# Fitting a nanobody to a TfoX C-terminal domain

The surface we were looking at was helical, with a patch of leucine and phenylalanine side chains bordered by lysines and acidic residues. It belonged to our target, a TfoX C-terminal domain-containing protein, and a nanobody covered it.

The target sequence: MSQLTNLPNIGKILEKQLNTVGIKTIEDLKEIGSKEAWLKIREIDDSACYNRLCGLEGAIQNIRWFDLSDKDKKDLKDFYQFCK

The starting nanobody: QVQLQESGGGLVQAGGSLRLSCAASGSISGIIIVGWYRQAPGKLRELVAAIYYTGFAFYADSVKGRFTISRDNAKNTVYLQMNSLKAEDTAVYYCNALQSTSVESVNYWGQGTQVTVSS

The predicted pose of the binder on its target:
């Protein structure tokens, strides 16, 4: 079963949000990417935070969010700050 | 330092089109996002559209389908094509570029270009 909750960092609440915005599989998430997925979630949940963005990227890379490289964390932070 | 030169604003009738340009010069290495914000009198500045260094573009809901952001890397210029303009698009439009280094991230702003949509 290719449920998103099999990925690191993705719990039931985040899976529901991803499904709501049309992202149902890991392949969907990898194709759209963490940044676009996060933007879509923010449209339905204005509390979407930097940690959720990191969680999505970690899920794509199949690692815990706090194990993201410093380069990736900075890239995500720059994107987050630009958007809000 | 990065300098941003905006152009292309002006007065246009509703339903018309404008193309804004934002040319970047100076120490432009490390610019990862270029975007357009707009501010109408008495309103908060809002993000309109942006393009990430990978080519990923994103838009405010109010302009999706009408505005297109694009980039010409050879000219270090980002364009905002604005079609089907409405009165509510009237604002000062600002170009913003985010330059990211290993140590810090810095936003640069243009001076703004007025877009006025009349009926």
């Amino acid at each position: 079963m290719s449920q998103l909750t099999n990925l690191p960092n993705i719990g039931k609440i985040l899976e529901k949000q991803l499904n709501t915005v049309g992202i149902k599989t890991i392949e969907d998430l990898k194709e759209i990417g963490s940044k676009e997925a996060w933007l879509k979630i923010r449209e339905i949940d204005d509390s979407a935070c930097y940690n959720r963005l990191c969680g999505l990227e970690g899920a794509i890379q199949n690692i815990r969010w706090f194990d993201l490289s410093d380069k990736d964390k900075k890239d995500l932070k720059d994107f987050y700050q630009f958007c809000k | 330092q990065v300098q941003l030169q905006e152009s292309g604003g002006g007065l246009v009738q509703a339903g018309g089109s404008l193309r804004l340009s934002c040319a970047a010069s100076g120490s432009i290495s490390g610019i990862i996002i270029v975007g357009w914000y707009r501010q109408a009198p008495g309103k908060l500045r809002e993000l309109v559209a942006a393009i990430y260094y990978t080519g990923f573009a994103f838009y405010a809901d109010s302009v999706k389908g009408r505005f297109t952001i694009s980039r010409d890397n050879a000219k270090n210029t980002v364009y905002l094509q604005m079609n089907s303009l409405k009165a509510e698009d009237t604002a000062v439009y600002y170009c913003n570029a985010l330059q990211s280094t290993s140590v810090e991230s810095v936003n640069y702003w243009g001076q703004g270009t007025q877009v006025t949509v009349s009926s």

All structures and binding effects here were inferred by computation, not observed. Residues were numbered sequentially along each chain, without an antibody scheme, and every replacement was in the binder.

## Trial 1: p.Ile33Met and p.Tyr52Phe

We began with two loops. Ile33 in CDR1 rested on target Phe79 and Phe82, while Tyr52 in CDR2 hydrogen-bonded to target Lys35 and Asp75 and leaned on Lys35 and Phe79. As far as predicted binding went, the pair was detrimental, and the starting design remained the current lead. No reliable pose emerged, so neither the flexible methionine nor the missing hydroxyl could be singled out.

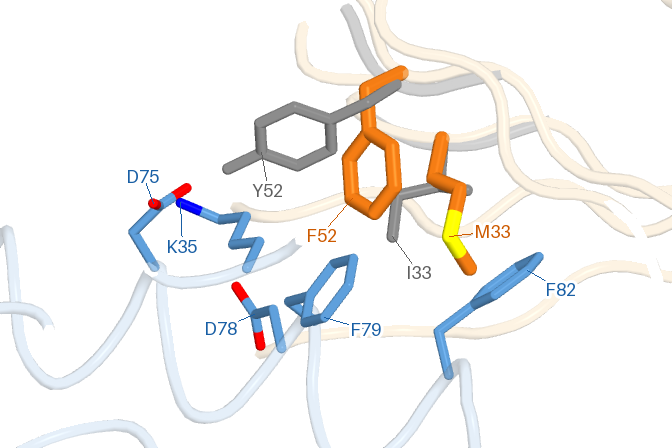
Replacements p.Ile33Met and p.Tyr52Phe on the earlier pose near target Lys35, Asp75, Phe79 and Phe82, with old side chains gray, new ones orange and target residues blue. Here and below, any dashes link polar atoms that lie close in one sampled model; only those that persist from model to model count as bonds in the text.

## Trial 2: p.Ser100Asn

Over in CDR3, Ser100 hydrogen-bonded to target Lys74 and Asp78. Per the model, binding moved neither up nor down, and serine stayed. Asparagine only grazed those partners, but new contacts, including a salt bridge from binder Asp61 to target Lys40, may have compensated.

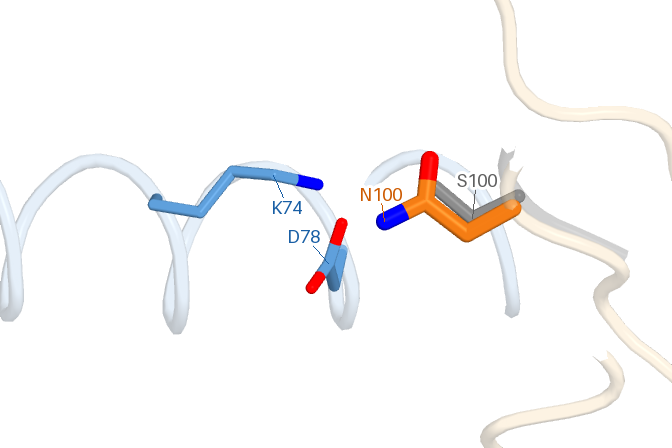
Replacement p.Ser100Asn beside target Lys74 and Asp78, with the old binder laid onto the new pose.

## Trial 3: p.Ala50Lys and p.Tyr53Asn

In CDR2, Ala50 sat against target Phe82, and Tyr53 had no lasting partner. Adding these replacements was expected to make binding weaker, and they were dropped. The binder could not be placed confidently; a long, charged lysine plausibly fitted poorly beside that ring.

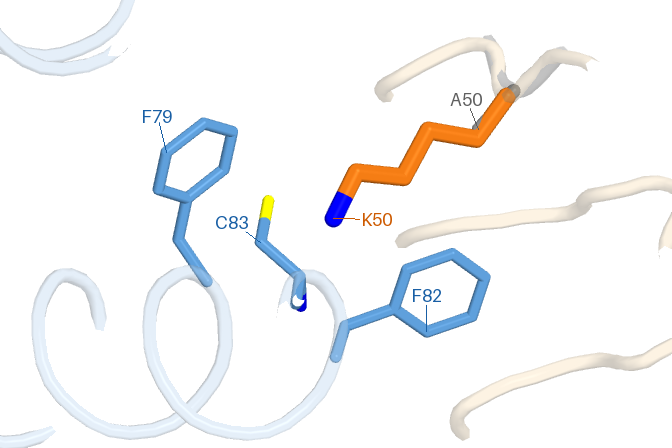
Replacement p.Ala50Lys on the earlier pose, near target Phe79, Phe82 and Cys83.

## Trial 4: p.Gly35Tyr and p.Val103Ile

Gly35 in CDR1 skimmed target Phe82, as Val103 in CDR3 did target Lys74. The pair seemed to diminish predicted affinity and was set aside. Without a dependable pose, crowding by the much larger tyrosine was only a guess.

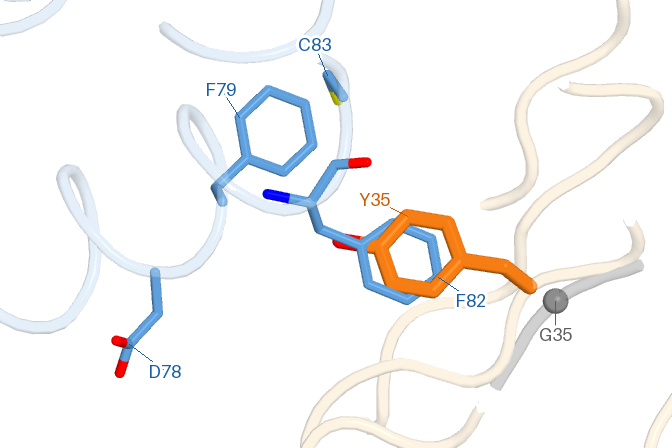
Replacement p.Gly35Tyr on the earlier pose, near target Asp78, Phe79, Phe82 and Cys83.

## Trial 5: p.Phe56Tyr and p.Val103Thr

Phe56 in CDR2 lay across target Glu36, Leu39 and Phe79, while binder Val103 hardly reached target Lys74. For computed binding, these more polar side chains were beneficial, and both entered the current lead.

Curiously, Tyr56 only brushed target Glu36, and Thr103 held no steady contact. Elsewhere, some packing on target Lys35 and Phe79 disappeared, but binder Tyr37 hydrogen-bonded to the backbone of target Cys83, and binder Asn96 and Leu98 met target Phe82 and Gln81, respectively. The benefit may have been indirect, and neither replacement could claim it alone.

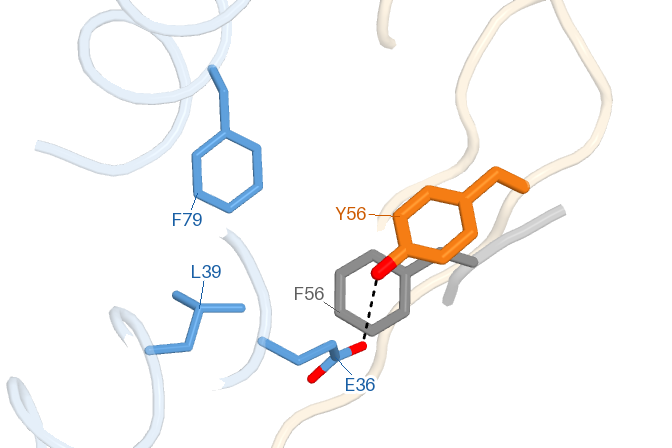
Replacement p.Phe56Tyr with target Glu36, Leu39 and Phe79.

## Trial 6: p.Ser100Asn

In this new background, binder Ser100 still hydrogen-bonded to target Lys74 and Asp78. Modelled binding stayed about level with the current lead, which was retained. Asparagine again gave up both bonds, and neighboring CDR3 hydrogen bonds went too, perhaps offset by fresh packing such as binder Leu47 against target Phe79.

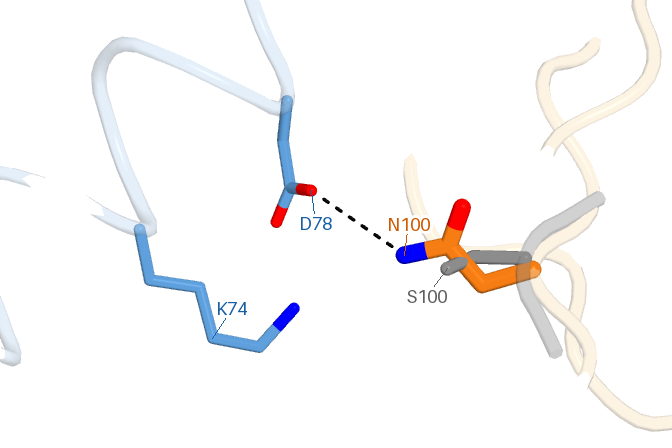
Replacement p.Ser100Asn near target Lys74 and Asp78, with the old binder superimposed on the new pose.

## Trial 7: p.Tyr52Leu

By now, Tyr52 in CDR2 offered just a hydrogen bond to target Asp75. Putting leucine there was predicted to make binding far tighter, and this became the current lead.

The whole pose shifted. Leu52 nestled against target Lys35, Glu36 and Phe79. Binder Ile32 moved from target Asp78 to Lys35, and binder Ile33 and Leu47 reached target Phe79 and Cys83, respectively, although binder Ala50 left target Phe82. A compact hydrophobic side chain probably let the surfaces settle together better than an aromatic ring had.

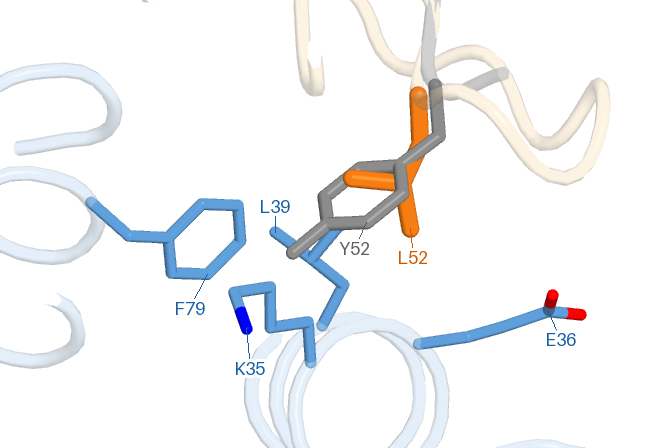
Replacement p.Tyr52Leu among target Lys35, Glu36, Leu39 and Phe79, with the old binder laid onto the new pose.

## Trial 8: p.Thr103Ser

In the shifted pose, Thr103 in CDR3 grazed target Lys71. The replacement seemed to leave computed affinity intact, and threonine stayed. Serine made the same glancing contact, suggesting that the methyl group contributed little.

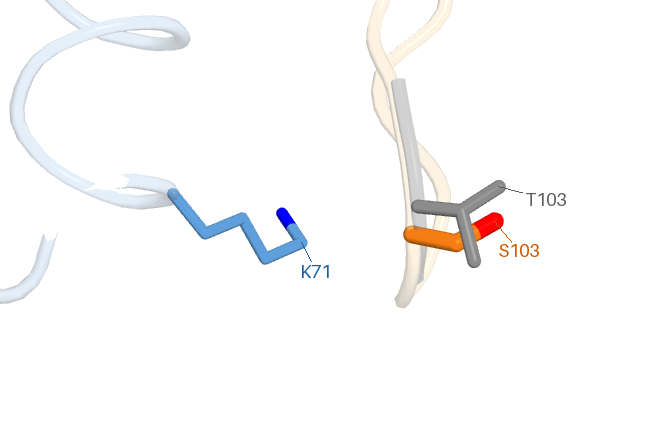
Replacement p.Thr103Ser beside target Lys71.

## Trial 9: p.Thr54Pro and p.Leu98Arg

Thr54 in CDR2 hydrogen-bonded to target Glu36, and Leu98 in CDR3 pressed against target Asp78, Phe79 and Phe82. As far as predicted binding went, this pair was severely detrimental and was discarded. There was no trustworthy pose to inspect. Proline removed a hydrogen-bond donor and arginine brought charge to an aromatic patch, so either could have been responsible.

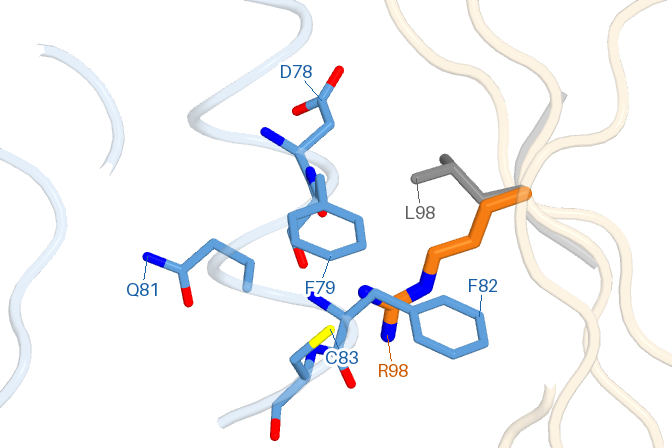
Replacement p.Leu98Arg on the earlier pose, near target Asp78, Phe79 and Phe82.

## Trial 10: p.Val34Met and p.Thr54Val

Val34 in CDR1 scarcely met target Phe82, while binder Thr54 held its bond to target Glu36. Per the model, binding moved downward, so the current lead stood. Met34 remained marginal, Val54 lost the bond, and binder Tyr37 no longer packed against target Phe82. Valine resembles threonine without the hydroxyl, which made that group a likely factor, though methionine could have contributed.

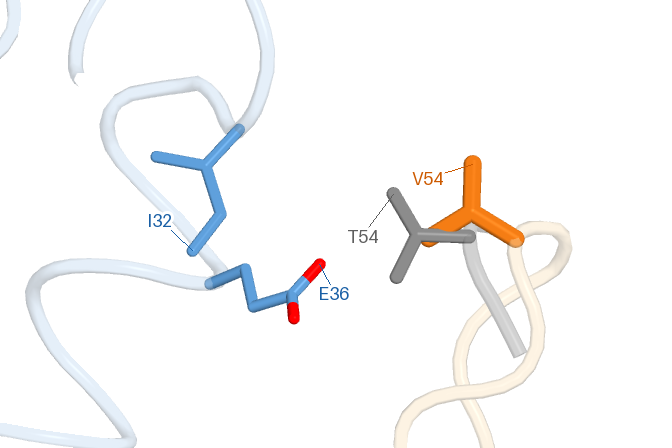
Replacement p.Thr54Val with the target's Ile32 and Glu36.

## Trial 11: p.Asn96Ser and p.Ser100Asn

Within CDR3, Asn96 lay against target Phe82, and Ser100 now hydrogen-bonded to target Asp75. Adding both replacements was expected to tighten binding, and both were carried forward. Ser96 kept the same partner, while Asn100 rested on target Asp75 without the hydrogen bond. Those contacts did not explain the gain, and neither change was tried alone in this pose.

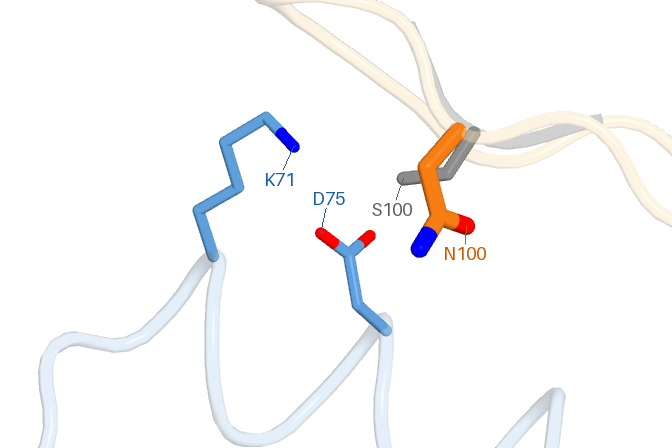
Replacement p.Ser100Asn with target Lys71 and Asp75.

## Trial 12: p.Leu52Ile

Back in CDR2, Leu52 touched target Lys35, Glu36 and Phe79. Its isomer appeared to preserve predicted affinity, and leucine was kept. Isoleucine held all those contacts and added target Leu39, so the site apparently accepted either branching pattern.

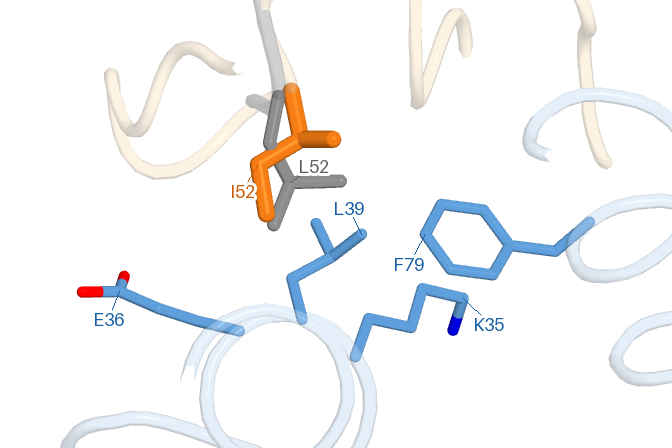
Replacement p.Leu52Ile among target Lys35, Glu36, Leu39 and Phe79.

## Trial 13: p.Tyr56His and p.Thr101Pro

Tyr56 in CDR2 now spanned target Glu36, Leu39 and Lys40, and the backbone of Thr101 in CDR3 hydrogen-bonded to target Lys71. For modelled binding, the combination was detrimental, and it went no further.

Histidine kept the packing and hydrogen-bonded to target Glu43, but binder Lys64 lost its salt bridge to that glutamate. Pro101, meanwhile, lacked the backbone bond. Either loss might have outweighed the new contact.

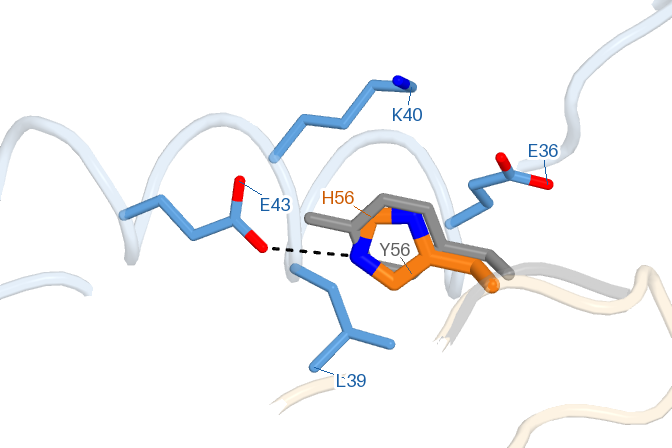
Replacement p.Tyr56His with target Glu36, Leu39, Lys40 and Glu43.

## Trial 14: p.Leu52Ser

Binder Leu52 was still seated against target Lys35, Glu36 and Phe79. With serine, computed binding fell far below that of the current lead, and leucine stayed. Ser52 merely brushed target Glu36, and the salt bridge to target Glu43 vanished. Serine was presumably too small and polar for a space that leucine and isoleucine both filled.

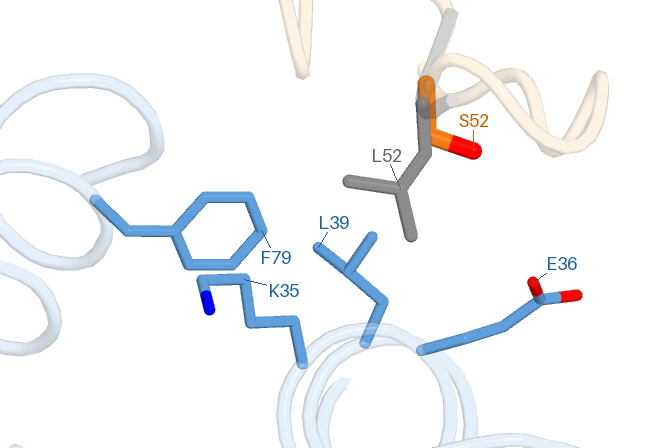
Replacement p.Leu52Ser among target Lys35, Glu36, Leu39 and Phe79.

## Trial 15: p.Ser96Val and p.Glu104His

In CDR3, Ser96 contacted target Phe82, and Glu104 skirted target Lys71 and Asp75. Adding this pair was predicted to make little difference to binding, and it was not adopted. Val96 still met target Phe82, and His104 only grazed target Lys71, consistent with one site tolerating small residues and the other lying at the rim.

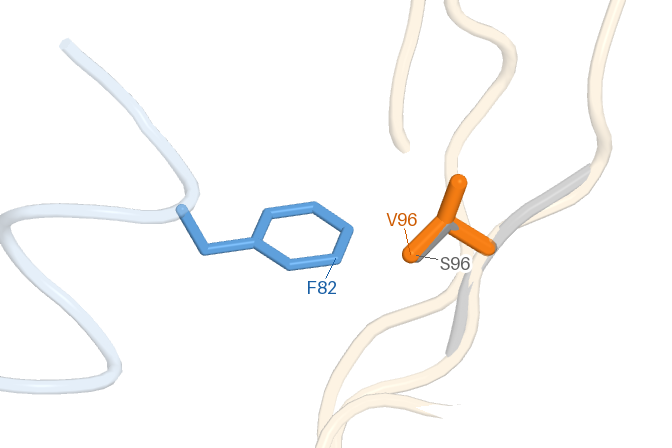
Replacement p.Ser96Val beside target Phe82.

## Trial 16: p.Leu98Pro

Leu98 in CDR3 covered target Asp78, Phe79 and Phe82. Proline seemed to diminish modelled affinity sharply and was rejected. Of those partners it kept only Phe82, and farther along the loop, binder Asn100, Thr101 and Ser105 all lost contacts. Proline probably both removed hydrophobic bulk and distorted CDR3.

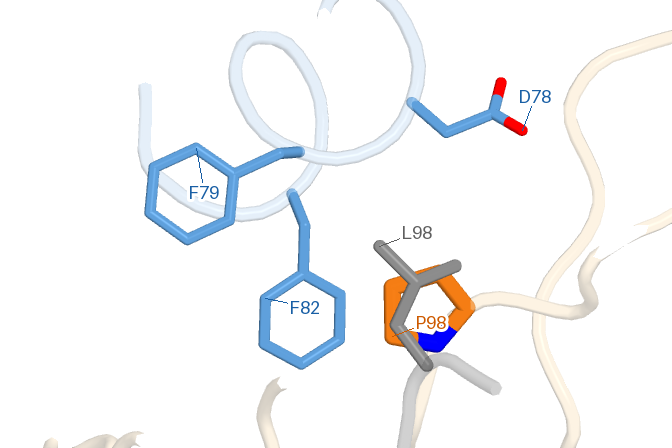
Replacement p.Leu98Pro with target Asp78, Phe79 and Phe82.

## Trial 17: p.Glu104Val

Binder Glu104 made only passing contact with target Lys71 and Asp75. As far as predicted binding went, valine was neutral, and glutamate remained. Valine touched the same residues just as lightly, suggesting that charge mattered little here.

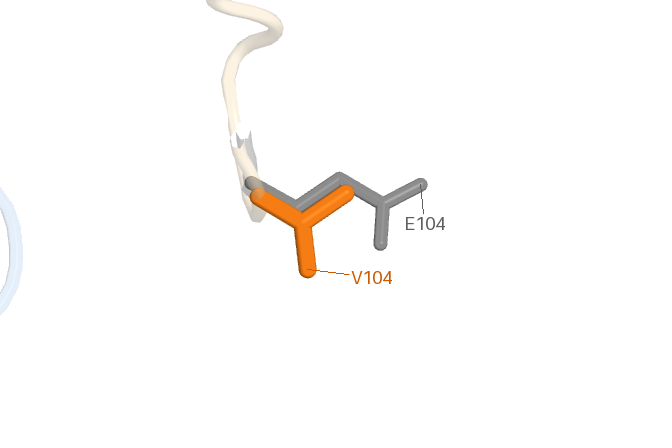
Replacement p.Glu104Val, with no target residue near enough to draw.

## Trial 18: p.Thr54Asn and p.Ser96Tyr

Binder Thr54 hydrogen-bonded to target Glu36, and binder Ser96 abutted target Phe82. Per the model, binding moved steeply downward, leaving the current lead unchanged. No convincing pose was found. Tyrosine may have been too bulky where smaller residues had fitted, or asparagine may have missed threonine's bond.

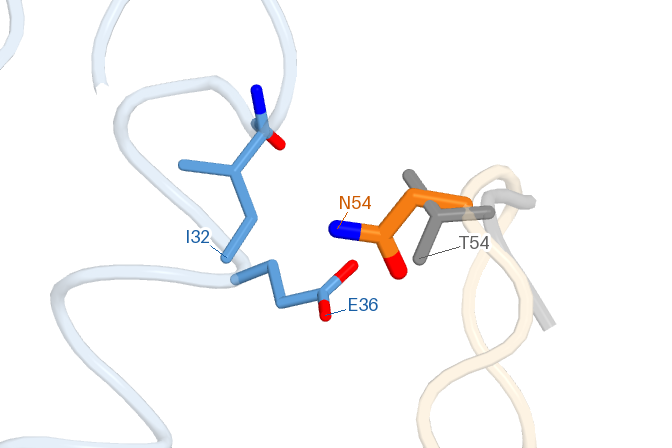
Replacement p.Thr54Asn on the earlier pose, near the target's Ile32 and Glu36.

## Trial 19: p.Tyr56Val

The ring of binder Tyr56 stretched over target Glu36, Leu39 and Lys40. Putting valine there was expected to weaken binding, and tyrosine stayed. Valine reached only Glu36 of those partners, probably because it lacked a ring's length and breadth.

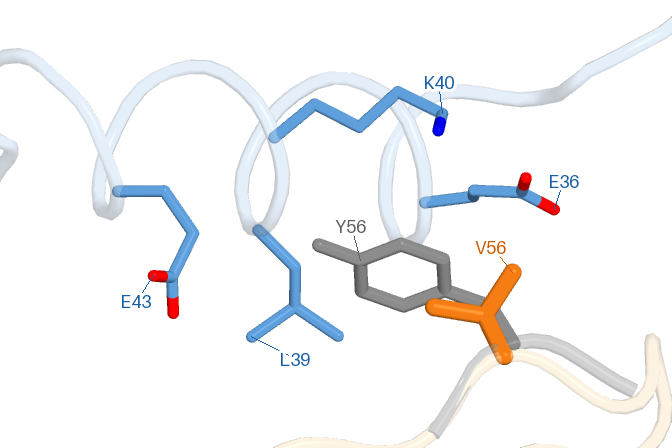
Replacement p.Tyr56Val with target Glu36, Leu39, Lys40 and Glu43.

## What this target wanted from a binder

The best design overall came from trial 11 and carried p.Tyr52Leu, p.Phe56Tyr, p.Asn96Ser, p.Ser100Asn and p.Val103Thr. It was predicted to bind far better than the starting nanobody, through a confidently modelled interface.

Its sequence: QVQLQESGGGLVQAGGSLRLSCAASGSISGIIIVGWYRQAPGKLRELVAAILYTGYAFYADSVKGRFTISRDNAKNTVYLQMNSLKAEDTAVYYCSALQNTSTESVNYWGQGTQVTVSS

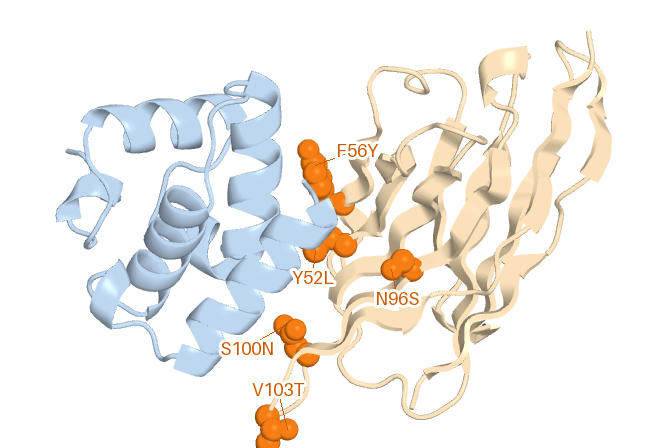
The whole final complex, with the target pale blue, the binder pale orange and side chains that differ from the start as orange spheres.

So what did the predictions favor? At the center, they favored hydrophobic cover for target Leu39, Phe79, Phe82 and Cys83, supplied by binder Ile32, Ile33, Tyr37, Leu47, Phe58 and Leu98. The clearest preference was for a medium-sized aliphatic residue, leucine or isoleucine, at binder position 52. Beside it, position 56 did better with tyrosine's broad ring than with valine.

Around that center, the favored design kept polar links from binder Thr54 to target Glu36, binder Lys64 to target Glu43, the backbone of binder Thr101 to target Lys71, and binder Ser105 to target Asp78. Paired replacements suggested, without isolating the effects, a hydroxyl at binder position 54 and a small side chain at 96. Position 100 accepted serine or asparagine, and the peripheral positions 103 and 104 tolerated the single replacements tried.

The predictions argued against tyrosine or serine at binder position 52 and proline at 98. More tentatively, since these came in pairs, they also discouraged bulky rings at 35 and 96, and long, charged side chains at 50 and 98, next to the target's phenylalanines.